The target is a helix-turn-helix transcriptional regulator from Pseudonocardia.

Target sequence: MGRPDGVAHDGCPIARTSALLRDSWTVLVVRDLGDGLHRFDDLVAHLGISRTVLAGRLAELVAVGAVERVDYREPGSRRRQEYHLTAAGEELGPVLAAMGTWGRRHLPRALPRTGRARRLPSAPRTG

Starting nanobody, numbered sequentially along the chain: QVQLQESGGGLVQPGGSLRLSCAASGTPFGPFRVGWYRQAPGKERELVASISGRESIKYAESVEGRFTISRDNVKNTLYLQMNSLKPEDTAMYYCRDGWTGSWGQGTQVTVSS

Folding the sequences together gives this model.
């Protein structure tokens, strides 16, 4: 029996972290939370992410303790919710910084649309 | 390689003012919060103020209204304007970049009559 997709490898911390961060939306959500975007609608607008996907990514981050949901109630007003990195979530900053450093050096930026064709992997498939 | 250099500390009388600076060299400040922390003798290091790249600001309750954090992204410098200083503000003040996890060496602030 193969393992279900998304199951973390309990014995390897890199595998557990990779399971959390394997989705690029999760990485970008953490970045934007660290940059000071705390309201659901602001994250939707800035990222262009669907509401359903964002809700799922935030719930996962809350479940592992990287993000906390903070509820406010103003007099005569509806409830207001913000999402904030916890101390543990703030420690993802250096992780993302390292990813960015490596990507800047080894993964070139996409060029403006001036004739760049779709790129295929250069290595042949083995299967 | 990032390096953070604090300056602006010193000895000041109660009610006085100081302006701390933290210059980043090598790598500019990232999108995460940059902030000032302080550690008084016998106490844990605590957050004083932090500011994100989008200028979302947090202050410790003990300094709100008296301290003002700002950043200059052209100079890659973080500032802390400290007014109405009290003896309780005496501490070593450290700059931290949340993106890289780097700390400065610290600058001493002493408030004494």
């Amino acid at each position: 029996m193969g393992r279900p997709d998304g199951v973390a490898h309990d014995g390897c911390p890199i595998a557990r972290t990779s399971a959390l961060l394997r989705d690029s939306w999760t990485v970008l959500v953490v970045r934007d939370l660290g940059d000071g975007l705390h309201r659901f609608d602001d994250l939707v607008a800035h990222l262009g992410i669907s509401r359903t996907v964002l809700a799922g990514r935030l719930a996962e981050l809350v479940a592992v303790g990287a993000v906390e949901r903070v509820d406010y109630r103003e007099p005569g007003s509806r409830r207001r919710q913000e999402y904030h990195l916890t101390a543990a979530g703030e420690e993802l900053g250096p992780v993302l910084a390292a990813m960015g450093t490596w990507g800047r050096r080894h993964l070139p930026r996409a060029l403006p649309r001036t004739g760049r064709a779709r790129r295929l992997p250069s290595a042949p498939r083995t299967g | 390689q990032v390096q953070l250099q604090e300056s602006g500390g010193g000895l000041v009388q109660p009610g006085g003012s100081l302006r701390l600076s933290c210059a980043a060299s090598g790598t500019p400040f990232g999108p995460f919060r940059v902030g000032w922390y302080r550690q008084a003798p016998g106490k844990e290091r605590e957050l004083v103020a932090s500011i994100s790249g989008r200028e979302s600001i947090k202050y410790a309750e003990s300094v709100e209204g008296r301290f003002t954090i700002s950043r200059d992204n052209v100079k890659n410098t973080l500032y802390l304007q400290m007014n109405s200083l009290k003896p309780e503000d005496t501490a070593m003040y450290y700059c931290r970049d949340g993106w890289t996890g780097s700390w400065g060496q610290g600058t001493q602030v002493t408030v004494s009559s």

All structures here were modelled, and every statement about binding is a prediction from those models, with nothing measured.

## Mutant 1: F32G, G98L

In the binder's CDR1, F32 packed against target V30, R31, G34, L85, E90 and G93, while G98 in CDR3 grazed target E90, G93 and P94. Replacing them with glycine and leucine was computed to be unfavorable, so the starting design remained the running best. The mutant could not be placed reliably on the target. Removing the ring probably emptied a largely nonpolar pocket, although leucine may also have been a poor fit.

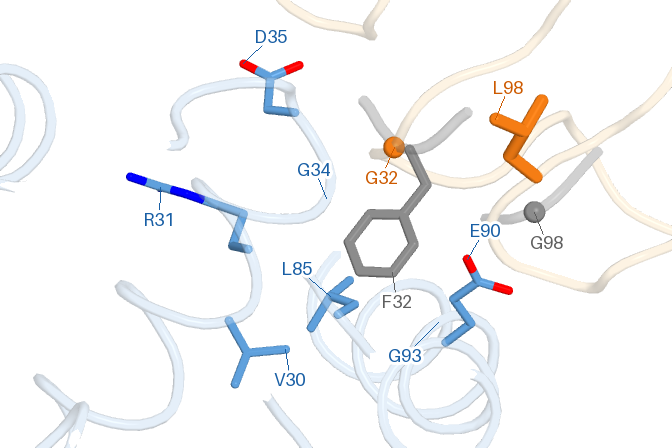
F32G and G98L beside target V30, R31, G34, L85, E90 and G93, with old side chains gray, new ones orange and target residues blue. Here and below, any dashes link polar atoms that lie close in one sampled model; some don't hold up in repeat predictions, and the text doesn't count them.

## Mutant 2: F32W, G98A

Here the pocket residue F32 became tryptophan, and the lightly contacting G98 became alanine. The modelled interface improved, making this the running best.

W32 kept the phenylalanine's contacts, added target D35, L92 and L96, and hydrogen-bonded to the backbone of target R31. A98 made only glancing contact. Elsewhere, binder R96 gained a salt bridge to target E90, while binder P31 and S52 loosened their hold on target D35. Indole offers more surface than phenyl, plus an NH donor, which plausibly suited the pocket, though this pair could not separate the two mutations.

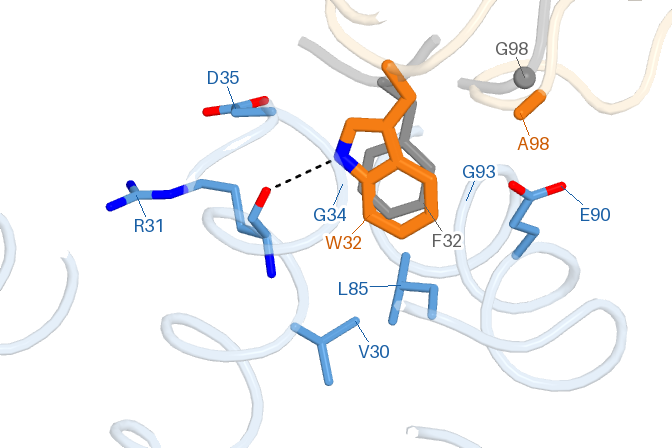
F32W and G98A, with target V30, R31, G34, D35, L85, E90 and G93.

## Mutant 3: E55G

Binder E55, in CDR2, had no persistent contact with the target. Cutting it back to glycine was predicted to be neutral and was not kept. G55 made no lasting contact either, so there was apparently little to lose in this pose.

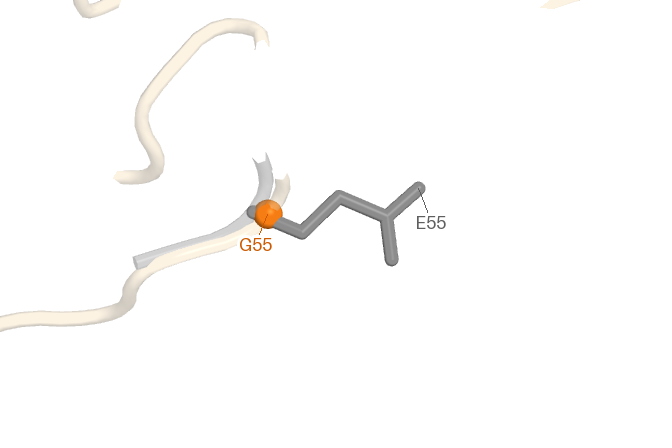
E55G, with no target residue near enough to be drawn.

## Mutant 4: R54Q, K58S

Binder R54 lay against target D35, G36 and L37, where a helix runs into a loop, and shared a backbone hydrogen bond with D35. Binder K58 hydrogen-bonded to target H84. With glutamine and serine in their places, the mutant ranked far worse and was dropped.

No dependable pose emerged. Both mutations shortened a side chain and removed a positive charge, which may have mattered on a surface carrying acidic residues, but either could have been responsible.

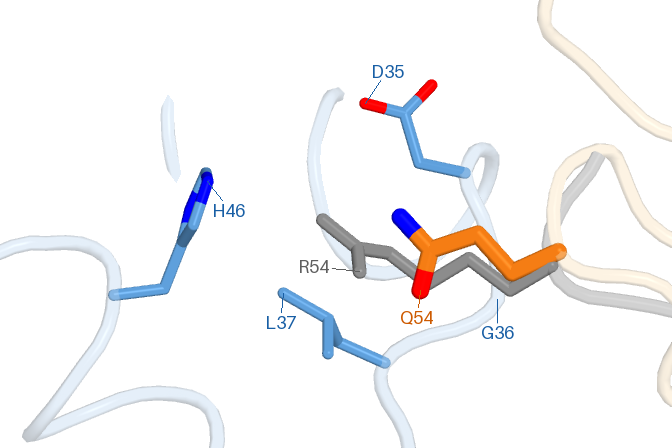
R54Q overlaid on the earlier pose, with target D35, G36, L37 and H46.

## Mutant 5: F29L, W32F

This mutant put leucine at binder F29, which had no regular target contact, and returned the pocket-filling W32 to phenylalanine. It was predicted to be strongly deleterious, and the running best stood.

The binding mode became uncertain. Phenylalanine covers less surface and cannot donate a hydrogen bond to target R31, though F29L might also have disturbed the shape of CDR1.

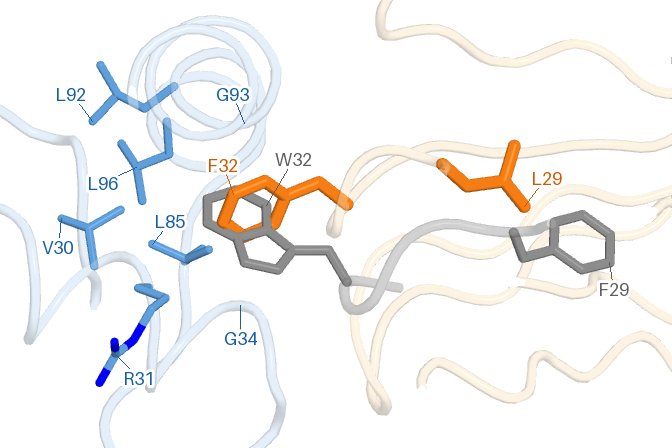
W32F and F29L, with target V30, R31, G34, L85, L92, G93 and L96.

## Mutant 6: S52I, T100N

Binder S52 in CDR2 brushed target D35 and G36, and T100 in CDR3 brushed target P94. With isoleucine and asparagine there, the modelled interaction got much stronger, and this became the running best.

Both new side chains still touched the target only lightly, so their own contacts did not explain the gain. However, binder R33 now packed against target E90 and formed a salt bridge with it, and binder A98 also packed there, while binder R54 lost its packing on target D35. One or both mutations may have shifted how the loops sat.

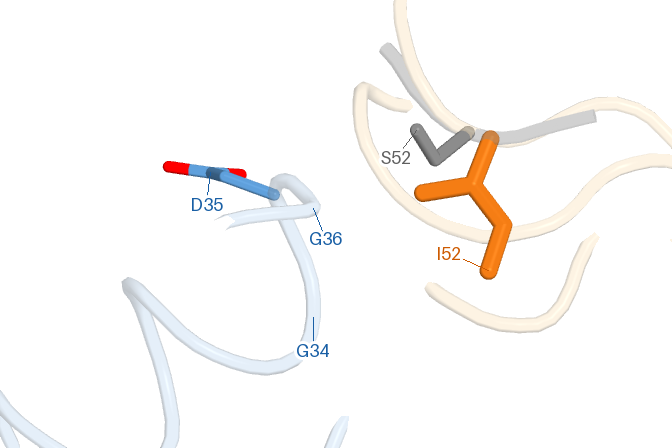
S52I, with target G34, D35 and G36.

## Mutant 7: W32F

Binder W32 still sat among target V30, R31, G34, D35, L85, E90, L92, G93 and L96, hydrogen-bonded to the R31 backbone. Changing it alone to phenylalanine was computed to be highly unfavorable, so tryptophan stayed.

The model found no convincing placement. This single mutation showed that the design depended on tryptophan specifically, probably for its larger ring, its NH or both.

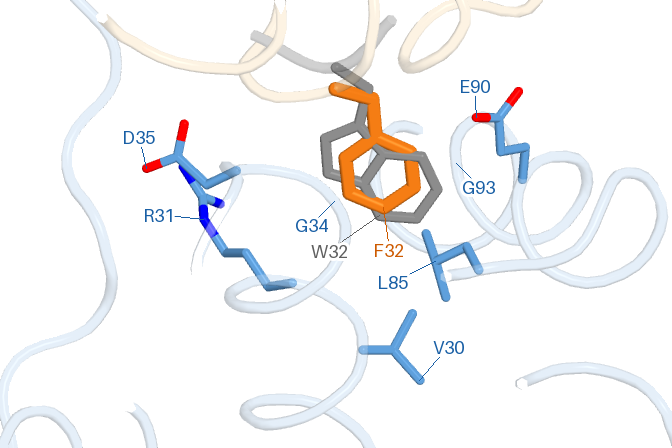
W32F, with target V30, R31, G34, D35, L85, E90 and G93.

## Mutant 8: R33Q, R96P

Binder R33 in CDR1 and R96 at the base of CDR3 each formed a salt bridge with target E90. When they became glutamine and proline, the modelled interface deteriorated sharply, and the mutant was discarded.

It had no well-defined pose. Losing both positive partners of E90 was a likely cause, but proline could also have distorted the binder's backbone.

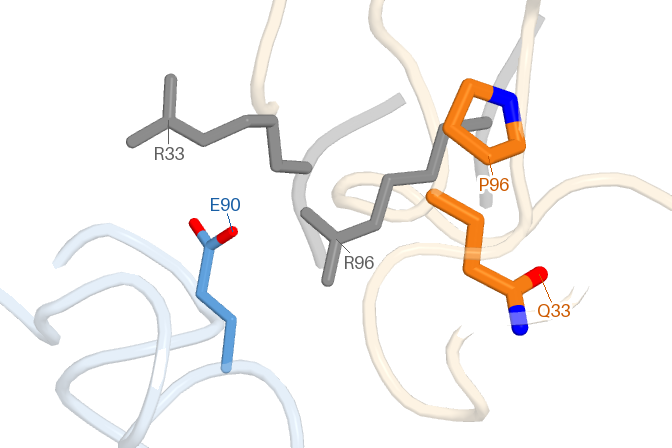
R33Q and R96P overlaid on the earlier pose, with target E90.

## Mutant 9: P31K, S56D

Binder P31 in CDR1 skimmed target G34 and D35, while S56 in CDR2 had no consistent contact. Swapping in lysine and aspartate left the ranking about level, and neither was carried forward.

K31 nevertheless formed a salt bridge with target D35, and D56 hydrogen-bonded to target H38. Polar contacts must repay the cost of displacing water, and these may only have broken even.

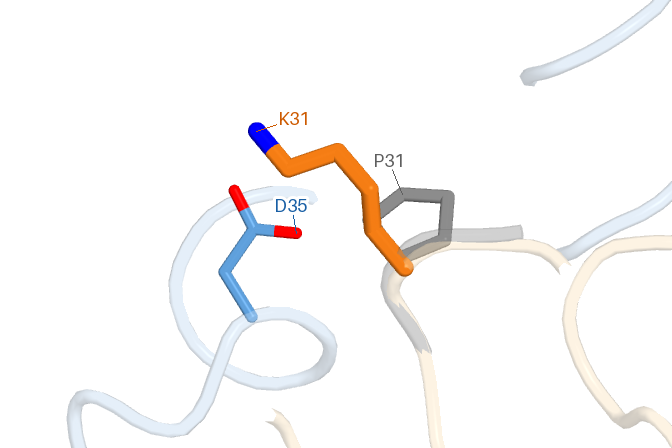
P31K, with target D35.

## Mutant 10: R33P, G101I

Proline replaced binder R33, a salt-bridge partner of target E90, and isoleucine replaced G101, a CDR3 residue just reaching target P94. The pair ranked far worse, leaving the running best unchanged.

The complex could not be modelled with confidence. Proline removed a charge and a backbone NH, while isoleucine added bulk and restricted a flexible position, so there were several possible causes.

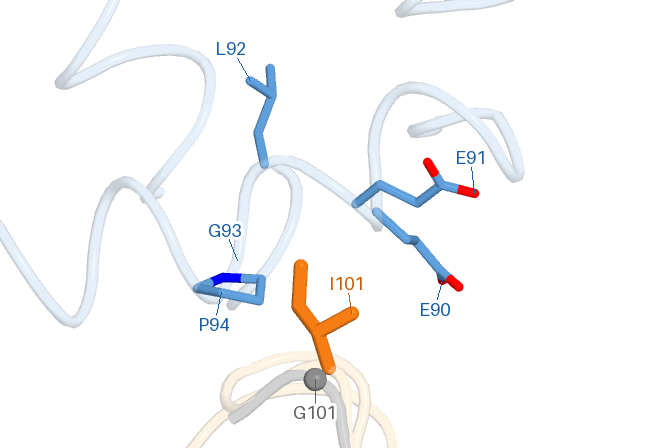
G101I overlaid on the earlier pose, with target E90, E91, L92, G93 and P94.

## Mutant 11: I52V, S56A

Binder I52 lightly touched target G34, D35 and G36, and S56 had no stable partner. Trimming them to valine and alanine was predicted to be neutral, so the running best was retained.

V52 made the same light contacts and A56 made none that lasted. Binder R54 gained packing on target D35 and G36 and a backbone hydrogen bond with D35, without a net predicted benefit. Neither the extra methyl nor the hydroxyl seemed essential.

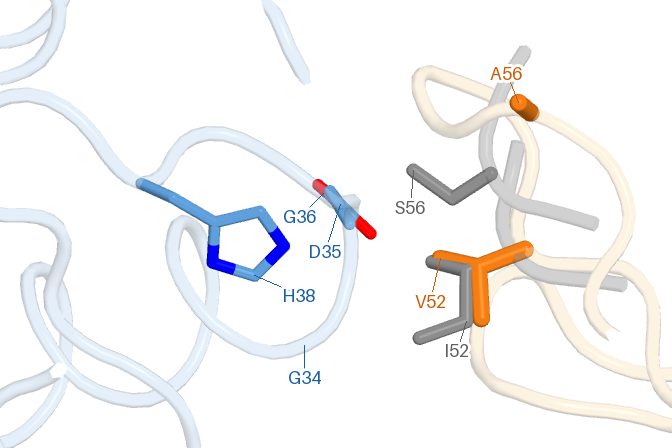
I52V and S56A, with target G34, D35, G36 and H38.

## Mutant 12: S56G, G101D

Binder S56, still without a steady partner, became glycine, and G101, at the edge of target P94, became aspartate. The modelled interaction got much weaker, and the pair was set aside.

No reliable pose was found. Position 56 had accepted aspartate and alanine in other pairs, whereas both mutants replacing G101 fared badly. That suggested a need for glycine's small size or flexibility at 101, although it was never changed alone.

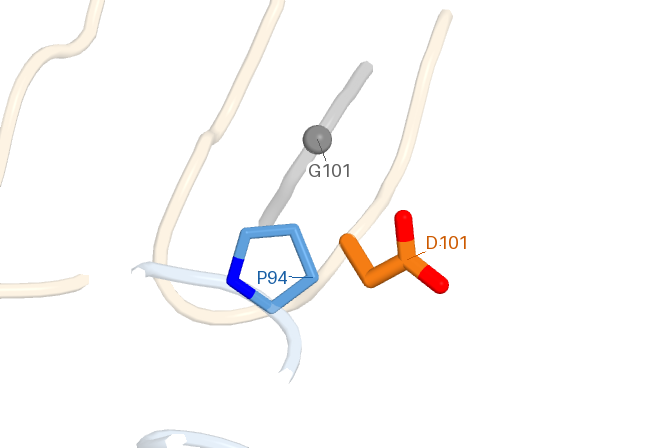
G101D, with target P94.

## Mutant 13: G53R

Binder G53, in CDR2, made only marginal contact with target D35. Arginine there was predicted to be beneficial and gave a new running best.

R53 formed a salt bridge with D35. Its neighbor R54 also gained packing, a salt bridge and a backbone hydrogen bond with that aspartate. The added arginine probably both complemented the negative charge and helped settle CDR2 against it.

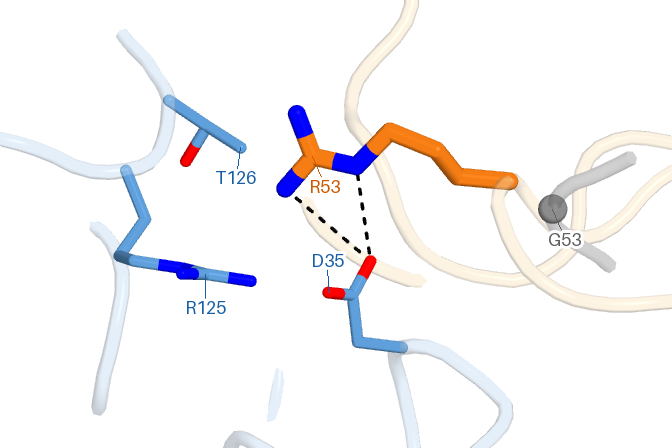
G53R, with target D35, R125 and T126.

## Mutant 14: I52V

Binder I52 now packed against target D35. Shortening it to valine left the modelled interface essentially unchanged, and isoleucine was kept. V52 packed against D35 too, suggesting that either branched hydrophobic side chain was enough.

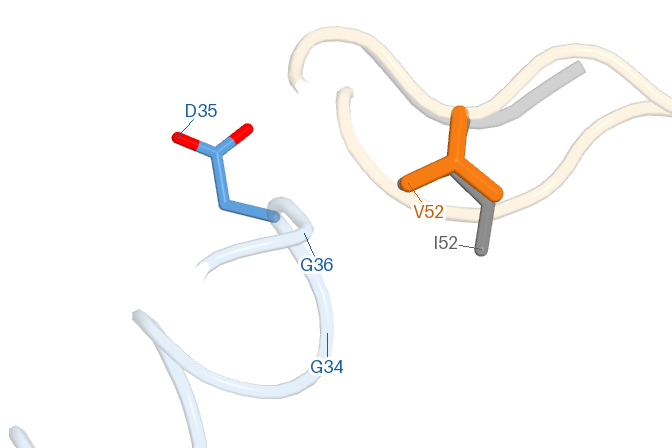
I52V, with target G34, D35 and G36.

## Mutant 15: I52V, A98Y

This mutant combined valine at binder I52, next to target D35, with tyrosine at A98, which packed against target E90. It ranked worse and was not adopted.

Y98 still packed against E90, but binder R96 lost its salt bridge there, and binder W32 lost contact with target L96. V52 only grazed the target, while binder R53 gained packing on D35. Since I52V alone was neutral, tyrosine was the likelier cause, perhaps by crowding the area around E90.

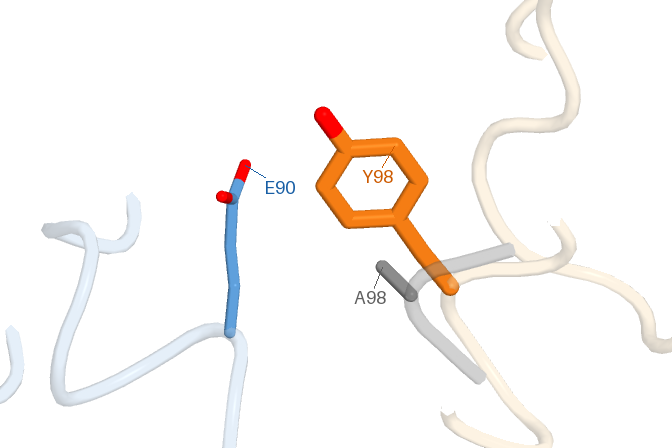
A98Y, with target E90.

## Mutant 16: R53H, E55M

Binder R53 formed a salt bridge with target D35, and E55 by now packed against and hydrogen-bonded to target loop residue H38. Histidine and methionine in their places were computed to be very unfavorable, so the running best held.

H53 hardly reached D35, and M55 packed against target G36 and H38 without the hydrogen bond. Histidine is shorter than arginine and mostly uncharged, and methionine is a poor hydrogen-bond partner, so both losses may have contributed.

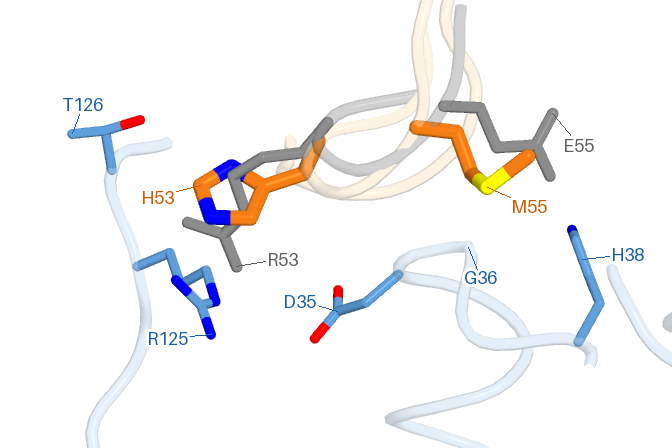
R53H and E55M, with target D35, G36, H38, R125 and T126.

## Mutant 17: R53K, E55R

The same binder partners of target D35 and H38 became lysine and arginine, respectively. The modelled interaction got weaker, and neither mutation was retained.

K53 packed against D35 without a salt bridge, R55 had no sustained contact, and binder R54 lost its interactions with D35. Lysine may not have reproduced arginine's geometry, or three consecutive positive residues may have unsettled the loop.

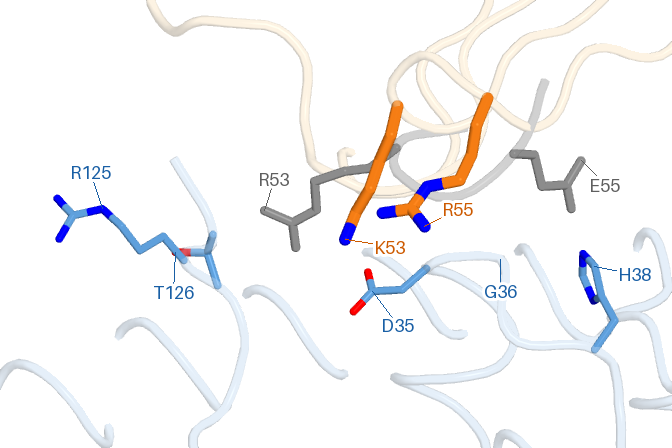
R53K and E55R, with target D35, G36, H38, R125 and T126.

## Mutant 18: W32Y, R54Y

Binder W32 filled the pocket, while R54 lay along target D35, G36 and L37, with a salt bridge to D35 and a hydrogen bond to target H46. Tyrosine at both positions was predicted to be severely deleterious and was not carried forward.

The pose could not be established. Tyrosine lacks both the indole's shape and the arginine's charge, so two anchors were probably compromised together.

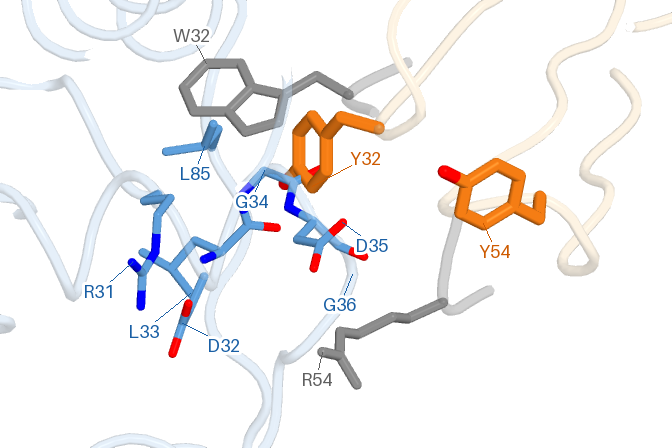
W32Y and R54Y overlaid on the earlier pose, with target R31, D32, L33, G34, D35, G36 and L85.

## The overall best design

Mutant 13 was the best overall, carrying F32W, S52I, G53R, G98A and T100N. It ranked far better than the start, and its interface was predicted with confidence.

Final sequence: QVQLQESGGGLVQPGGSLRLSCAASGTPFGPWRVGWYRQAPGKERELVASIIRRESIKYAESVEGRFTISRDNVKNTLYLQMNSLKPEDTAMYYCRDAWNGSWGQGTQVTVSS

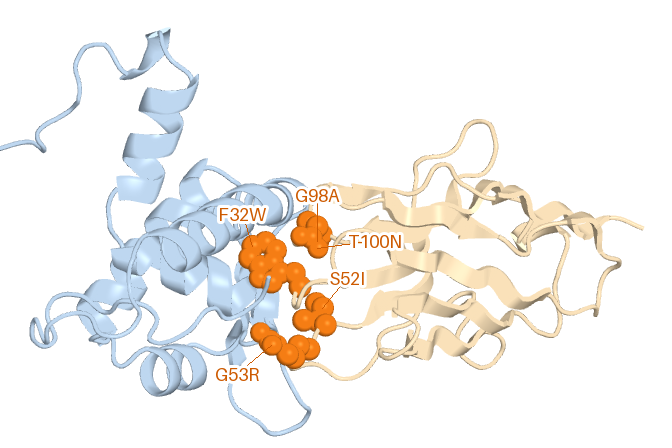
The final complex, with the target pale blue, the binder pale orange and side chains differing from the start as orange spheres.

## What the target wants

The predictions favored tryptophan at binder position 32, filling the pocket around target V30, G34, L85, L92, G93 and L96 and hydrogen-bonding to the R31 backbone. Binder W99 added packing on target L96 and A97, though it was never varied.

They also favored arginine pairs at two acidic sites: binder R33 and R96 at target E90, and binder R53 and R54 at target D35. Of these, only R53 was tested by a single mutation. In supporting roles, binder position 52 accepted isoleucine or valine, E55 hydrogen-bonded to target H38, and a small alanine suited position 98.

The models argued against smaller side chains at 32, replacing those arginines, bulk at 98 and replacing G101, although much of that evidence came from paired mutations. Extra polar contacts from binder positions 31 and 56 brought no predicted gain.